The target is an MmcQ/YjbR family DNA-binding protein from the Terrabacteria group.

Target sequence: MSDRPATVDDVHRIAAGMPHVTRIEGPKAGNAIYQVGGKSFVFFRTPRPDAVDPDTGEKYPDVIVIWVESEADKLALTQDPSSPFFTTPHFDGHPSVLVRASRLTEVAVSEVRELIQDAWLSRASKRRAQQWLSRDG

Starting nanobody, numbered sequentially along the chain: QVQLQESGGGLVQAGGSLRLSCAASAAISDLRKIGWYRQAPGKERAAAAAAYRNGRVFAADSVKGRFTISRDNAKNTVYLQMNSLKPEDTAVYYCAAKDLGSPESYYWGQGTQVTVSS

A model of the two together, with the target as the first chain:
Amino acid sequence: MSDRPATVDDVHRIAAGMPHVTRIEGPKAGNAIYQVGGKSFVFFRTPRPDAVDPDTGEKYPDVIVIWVESEADKLALTQDPSSPFFTTPHFDGHPSVLVRASRLTEVAVSEVRELIQDAWLSRASKRRAQQWLSRDG
Amino acid sequence: QVQLQESGGGLVQAGGSLRLSCAASAAISDLRKIGWYRQAPGKERAAAAAAYRNGRVFAADSVKGRFTISRDNAKNTVYLQMNSLKPEDTAVYYCAAKDLGSPESYYWGQGTQVTVSS
């Protein structure tokens, strides 16, 4: 049961596969925003000036934003400098982490699944979260 | 249902060390995360350190470099090694764990008192 590297398709499939999810399209193709009850939990970010290549100055074109439950969860993902997960000052105090699609291959699909499920759980109503958790049987 | 039992608390002088243990009734490799919260008198309970199933760890800024969390999956036990203890580390320390079988809430231990005297 080997765990494989994650892909962008895995992010889409896992997010869309959660119950009560609406996909919203941004102004650019591939700018999917996944919401539960009107609350975003995963989205593909348009290129922004806070997230740039420090060598070229170019905005990263492939940033994925994932909600987290807590600051502790955010730090667990971002504290290690070798981690593909990061944050920017724009997201200070925001319960989220960022990852570039180009670095998803450094993350196992099982970890991506857990992160997206946790993101959904952090944004879903209490009733919907409980329904999801009780299906584990 | 996961039951958590802490041990290793006590009285220690500033600059000293303690090692807390948290034994779990279920395999800790199956828990999404397990770690330690602490509550000082008159303050809110706060996360001190946590270990994740994927090997990632968290440590609060106030304890980073002094506290080390580790796991022994074979013994279903998580440890918190606390070095260079300060009076402000005085608190009740709670083991806490979360999995997908618990909607929105943590499993909590009973807590163990750590008192650091000057």
């Amino acid at each position: 049961m080997s765990d494989r590297p994650a892909t962008v398709d895995d992010v889409h499939r896992i997010a869309a596969g959660m119950p009560h999810v609406t996909r919203i399209e941004g102004p650019k193709a591939g700018n999917a925003i996944y919401q539960v009850g009107g609350k975003s939990f995963v989205f593909f970010r348009t290129p922004r000036p806070d997230a740039v290549d420090p060598d070229t100055g170019e905005k990263y074109p492939d940033v994925i934003v994932i909600w987290v439950e807590s600051e502790a969860d955010k730090l667990a993902l971002t504290q290690d400098p070798s981690s593909p997960f990061f944050t920017t000052p724009h997201f200070d105090g925001h319960p989220s982490v960022l990852v570039r699609a180009s670095r998803l291959t450094e993350v196992a699909v099982s970890e991506v699944r857990e992160l997206i499920q946790d993101a959904w759980l952090s944004r879903a109503s209490k009733r919907r979260a409980q329904q999801w958790l009780s299906r584990d049987g | 249902q996961v039951q958590l039992q802490e041990s290793g608390g006590g009285l220690v002088q500033a600059g000293g060390s303690l090692r807390l243990s948290c034994a779990a009734s279920a395999a800790i490799s199956d828990l999404r995360k397990i770690g330690w919260y602490r509550q000082a008198p008159g303050k809110e309970r706060a996360a001190a350190a946590a270990a994740y199933r994927n090997g990632r760890v968290f440590a609060a800024d106030s304890v980073k470099g002094r506290f080390t969390i580790s796991r022994d999956n074979a013994k279903n036990t998580v440890y918190l090694q606390m070095n260079s203890l300060k009076p402000e580390d005085t608190a009740v320390y709670y083991c806490a764990a979360k999995d997908l079988g618990s909607p929105e809430s943590y499993y909590w231990g009973q807590g163990t008192q750590v008192t650091v005297s000057s």

All structures and outcomes here are model predictions, not experimental measurements.

The first step makes L100P+P103R in the binder's CDR3, where L100 grazes the target's L133 and P103 rests against it. The pair is predicted to benefit binding and becomes the current lead. P100 has no stable partner, but R103 hydrogen-bonds to the backbone of target A124, so its long polar side chain may supply the gain.

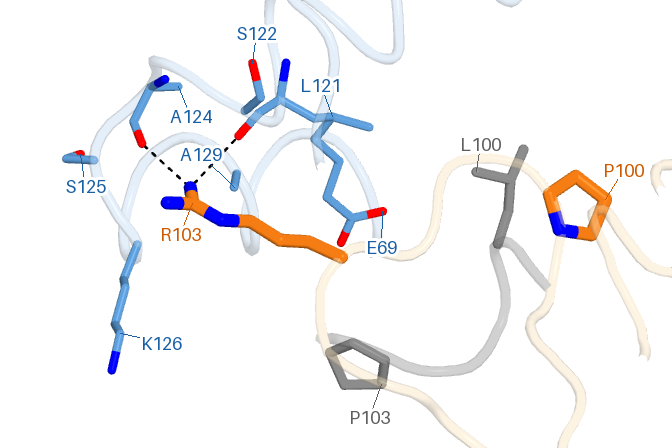
L100P+P103R near target L121, S122 and A124, with the old binder overlaid on the new pose; old side chains are gray, new ones orange and target residues blue. In every panel, a dashed line is a polar contact in that particular model; the text goes by what most predictions agree on, which may be fewer bonds.

Next comes K33I+Y52L+N54L+R56Y. In CDR1, K33 forms a salt bridge with target D73. In CDR2, Y52 hydrogen-bonds to D73, N54 to E111, and R56 bridges to E111 while lying against L77 and F85. The prediction is a large gain in affinity, and this becomes the current lead. I33 now meets target A72, L52 covers D73, A76 and L77, L54 lies along E111, E114 and L115, and Y56 sits on A76, L77 and F85. Binder R32 also switches its salt bridge from target D118 to E69. Burying the nonpolar faces of these helices probably pays better than exposed polar bonds, though no single mutation can take the credit.

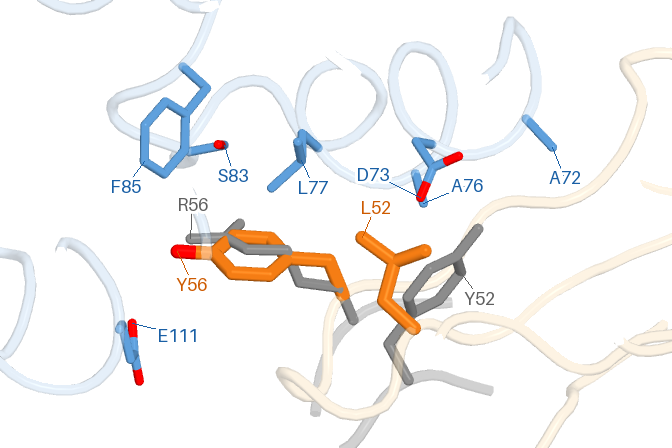
R56Y and Y52L beside target D73, A76, L77 and F85.

I33V+Y56V+F58Y+R103L alters three binder residues lying on the target's A72–F85 stretch, plus R103, which bonds to the backbone at L121, S122 and A124. If tested, it is expected to fall far behind the current lead. No reliable pose emerges. The valines may cover too little surface, and leucine cannot make arginine's side-chain hydrogen bonds.

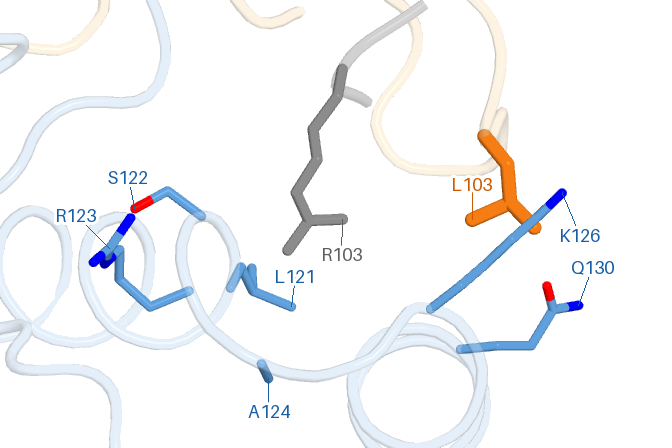
R103L overlaid on the earlier pose near target L121, S122 and A124.

In R32E+L52V+R53K+L54P, the binder gives up arginines paired with target E69 and D73 (R32) and E114 (R53), along with both CDR2 leucines on the helices. The modelled binder is far less sticky and has no dependable placement. Glutamate would face acidic neighbors, while valine and proline probably reduce the packing.

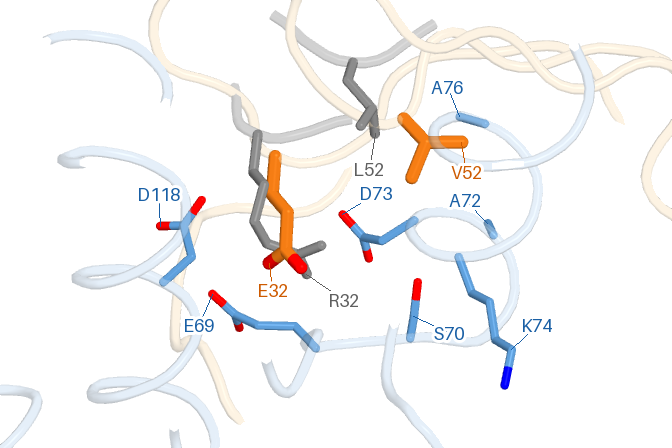
R32E and L52V overlaid on the earlier pose near target E69, D73 and A76.

Y56S+V57L replaces the binder's ring on target A76, L77 and F85, and a valine that only brushes A76 and Q79. This variant likely ranks far below the current lead as a binder. Its pose is unresolved. Since V57 contributes little contact, losing the ring is the likelier cause.

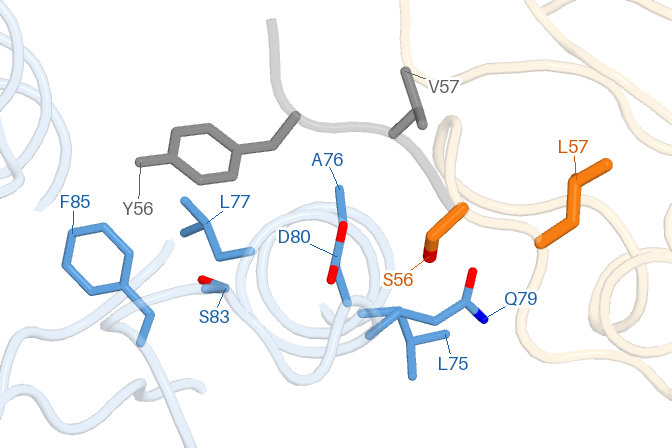
Y56S+V57L overlaid on the earlier pose near target A76, L77 and F85.

The step F58N+Y106D changes a CDR2 ring lying across target A72, L75, A76 and Q79, and a CDR3 tyrosine that skims A72. It is predicted to be strongly detrimental to binding. The model cannot place the binder with confidence, plausibly because a small amide covers this mostly nonpolar patch poorly.

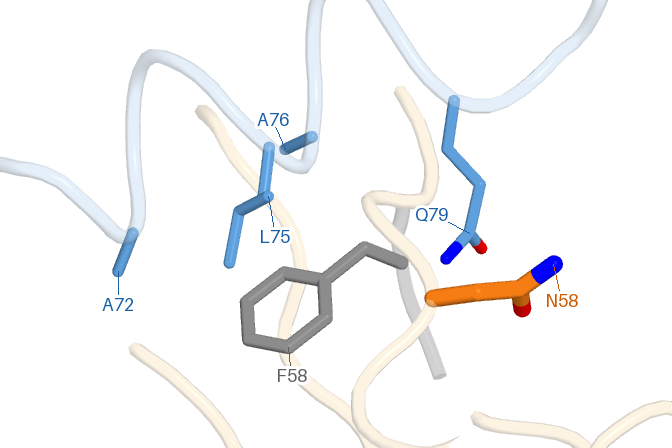
F58N overlaid on the earlier pose near target A72, L75 and A76.

R53V+V57Y+F58L removes the binder's salt bridge to target E114, enlarges the peripheral V57 and replaces the ring on L75 and A76. The computed outlook is a large loss in affinity. No trustworthy complex results. Leucine may be a poor substitute for a flat ring, but the lost charge or added bulk could matter as much.

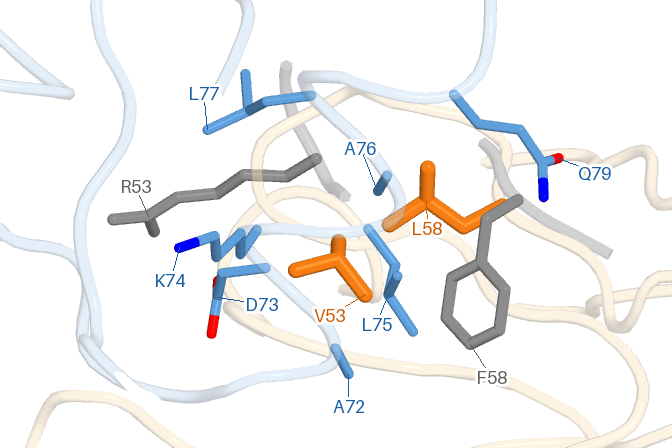
F58L and R53V overlaid on the earlier pose, with target A72, L75 and A76.

L52Y+L54N+Y56E+G101N restores two starting residues in place of the leucines on the target helices, puts an acid at the site facing L77 and F85, and alters a glycine whose backbone bonds to target E69. It is expected to trail the current lead by a wide margin. The pose is uncertain, consistent with CDR2 needing a nonpolar face.

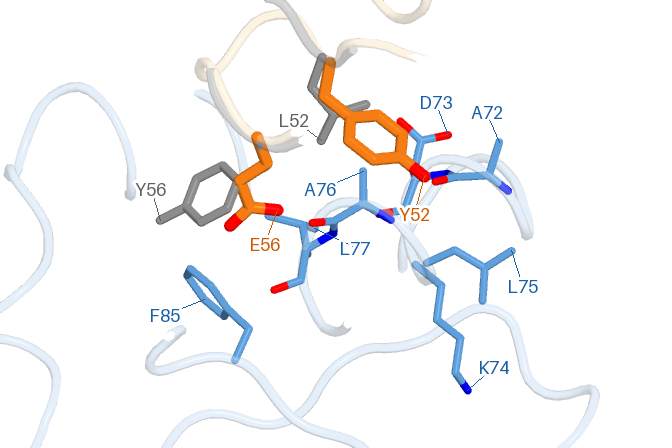
L52Y and Y56E overlaid on the earlier pose near target D73, A76 and L77.

L52R+L54S+P100I again replaces the leucines, which span target A76, L77 and L115, plus a proline with only glancing contacts. The binder is predicted to become much less sticky. Its pose shifts: R52 forms salt bridges with target E114 and D118, S54 hydrogen-bonds to E114, and I33 leaves A72. These new polar bonds apparently fail to repay the lost nonpolar packing.

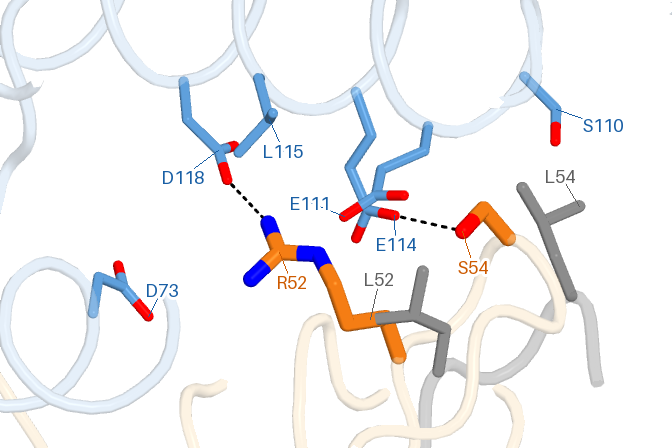
L52R and L54S near target E114 and D118, with the old binder overlaid on the new pose.

L54K+R103F exchanges the binder's leucine on target E111, E114 and L115, and its arginine at the backbone around S122. The result likely binds far less well than the current lead. No convincing pose is found. Lysine might seem suited to the glutamates, but may cover L115 poorly, and phenylalanine cannot donate side-chain hydrogen bonds.

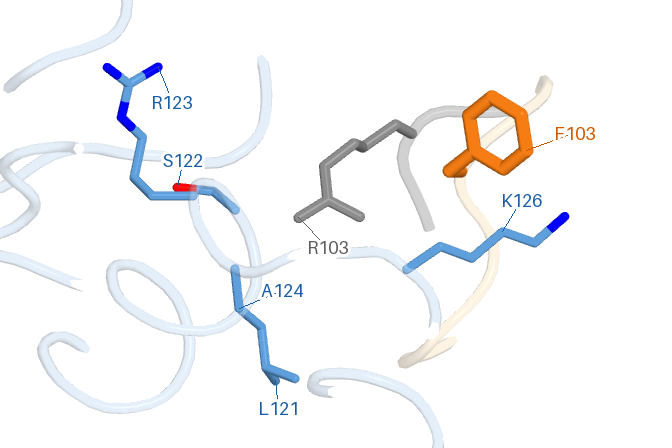
R103F overlaid on the earlier pose near target L121, S122 and A124.

L52F+Y56F changes two binder residues that share target A76 and L77. The predicted effect on binding is severely detrimental. With no reliable structure, the cause is unclear: a ring at 52 may crowd the site, or the hydroxyl at 56 may matter in a way the contacts do not show.

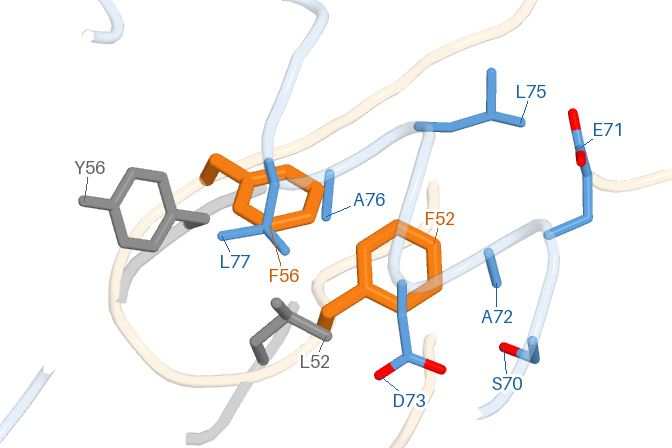
L52F+Y56F overlaid on the earlier pose near target D73, A76 and L77.

R32H+F58D+A59W+S102A touches the binder's salt bridges to target E69 and D73, its ring on L75 and A76, and two residues whose backbones bond to Q79 (A59) and E69 (S102). A steep drop in affinity is predicted. The binder finds no settled position. Aspartate on a nonpolar patch is a plausible cause, as is the weaker charge of histidine.

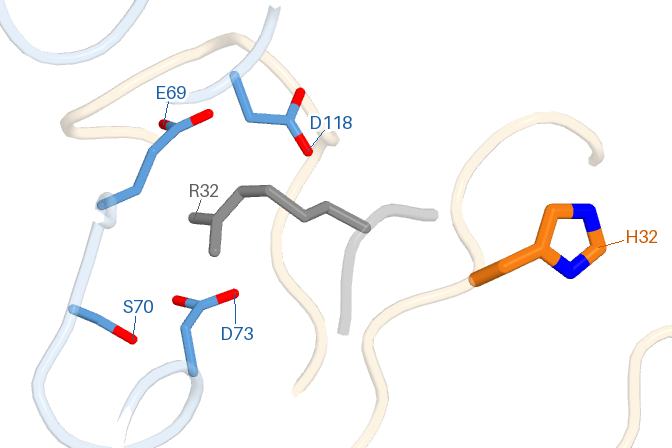
R32H overlaid on the earlier pose near target E69, D73 and D118.

R53K+L54F+Y56F+S102T makes fairly conservative swaps at binder residues contacting target E114, L115, F85 and E69, respectively. The variant is expected to finish well behind the current lead. Its pose is unreliable, so contacts offer no explanation, though exact shape may matter beyond chemical class.

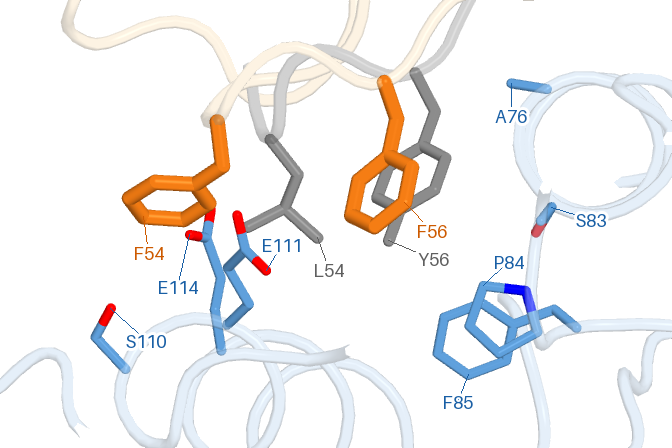
Y56F and L54F with target F85, E111 and E114.

R32H+R53Y+Y56W+P100H replaces the binder's arginines at target E69, D73 and E114, its tyrosine on L77 and F85, and the lightly engaged P100. In the model, it is far less sticky. New contacts do form: H32 hydrogen-bonds to target E69 and D73, Y53 and H100 bond to D118, and W56 extends to S83 and P84. However, binder L52 loses its hold on D73, A76 and L77. The larger rings may displace it, and both arginines' salt bridges are gone.

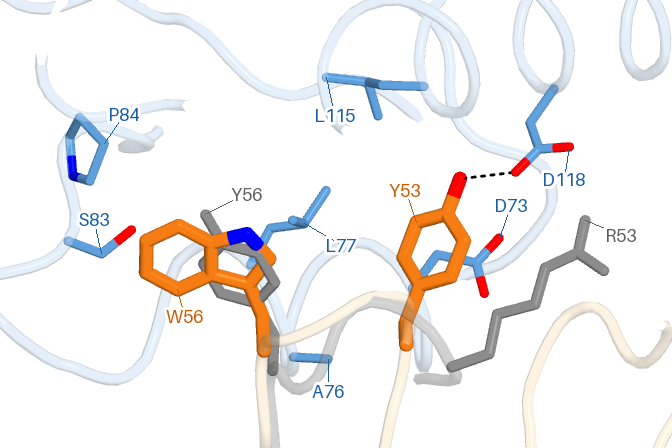
Y56W and R53Y beside target L77, P84, L115 and D118.

F58Y+K98A+Y106D adds a hydroxyl to the binder's ring on target A72, L75, A76 and Q79, and changes two CDR3 residues that graze S70 and A72. It likely ranks above the current lead as a binder, and takes its place. Y58 keeps L75 and A76, while A98 and D106 have no lasting contacts. Binder R103 loses two backbone partners and sits near the like-charged target R123, so the contacts do not explain the gain. The result does suggest that F58Y and Y106D were not the main liabilities in their earlier combinations.

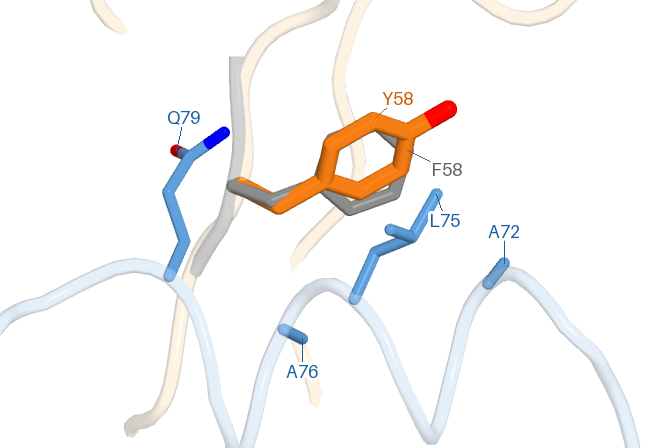
F58Y beside target A72, L75, A76 and Q79.

Y58F+G101A reverts the binder's ring on target L75 and A76 and adds a methyl to the glycine bonded to E69. It is predicted to be highly detrimental to binding. The binder adopts a different pose, with F58 on target L77 and A101 on K126. Because earlier leads carried F58, G101A is the stronger suspect, perhaps disturbing a loop shape that needs glycine.

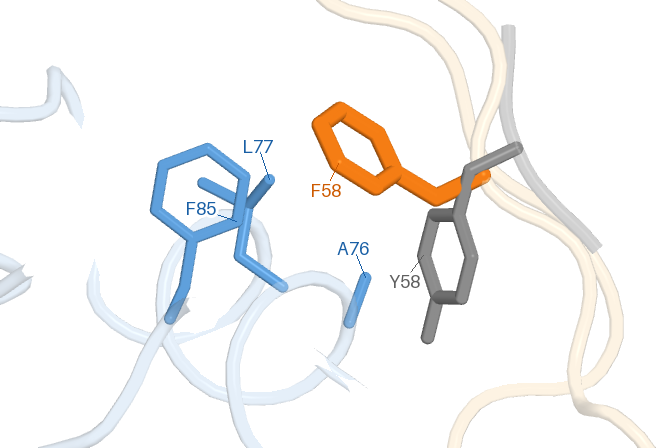
Y58F near target A76, L77 and F85, with the old binder overlaid on the new pose.

I33V+R53N+Y56D+Y58N shortens the binder's contact with target A72 and D73, removes its salt bridge to E114, and replaces both tyrosines on the L75–F85 patch. Affinity is expected to fall sharply. No credible pose remains, probably because small polar groups cannot replace the rings' packing.

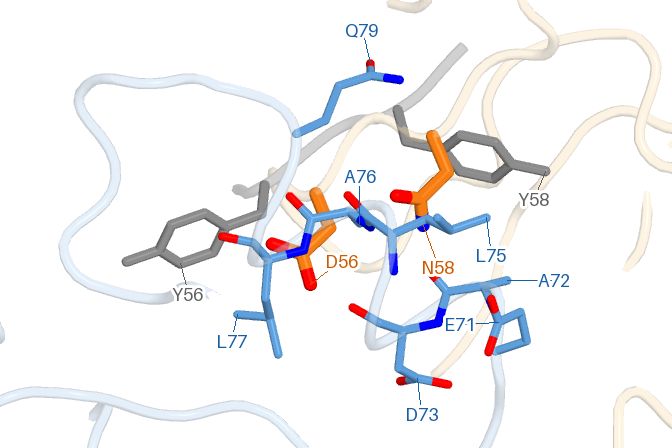
Y56D and Y58N overlaid on the earlier pose near target L75, A76 and L77.

The best design overall carries K33I+Y52L+N54L+R56Y+F58Y+K98A+L100P+P103R+Y106D. It is predicted to bind far better than the start, with a confidently modelled interface.

Final sequence: QVQLQESGGGLVQAGGSLRLSCAASAAISDLRIIGWYRQAPGKERAAAAAALRLGYVYAADSVKGRFTISRDNAKNTVYLQMNSLKPEDTAVYYCAAADPGSRESDYWGQGTQVTVSS

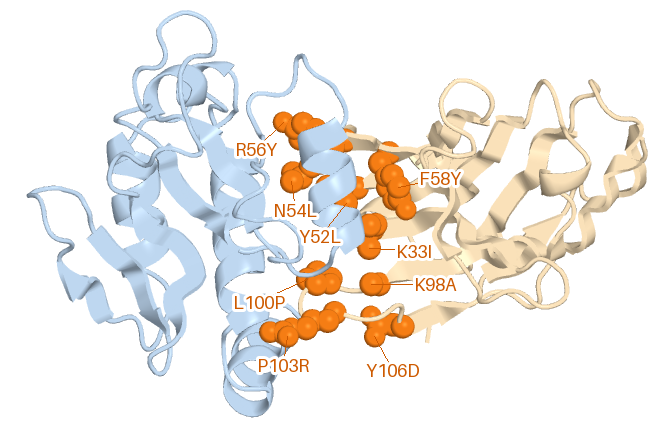
The final complex, with the target pale blue, the binder pale orange and side chains that differ from the start as orange spheres.

The predictions favor a fitted nonpolar core on the target's helices. Binder I33 covers A72 and D73, L52 covers D73, A76 and L77, and L54 reaches L115 between E111 and E114. Aromatic rings complete the core, with Y56 on target A76, L77 and F85, and Y58 on L75 and A76.

Around it, the models favor binder arginines at 32, for target E69 and D73, at 53, for E114, and at 103, for the backbone of S122. Binder A59 makes a backbone hydrogen bond to target Q79, and G101 and S102 do the same with E69.

The predictions argue against small or charged residues in the core, larger rings at 52, 54 or 56, an acid at 32, and replacing G101. Every step combines mutations, so these preferences are inferences about single positions, but together they suggest that extra polar contacts are a poor trade for close nonpolar packing.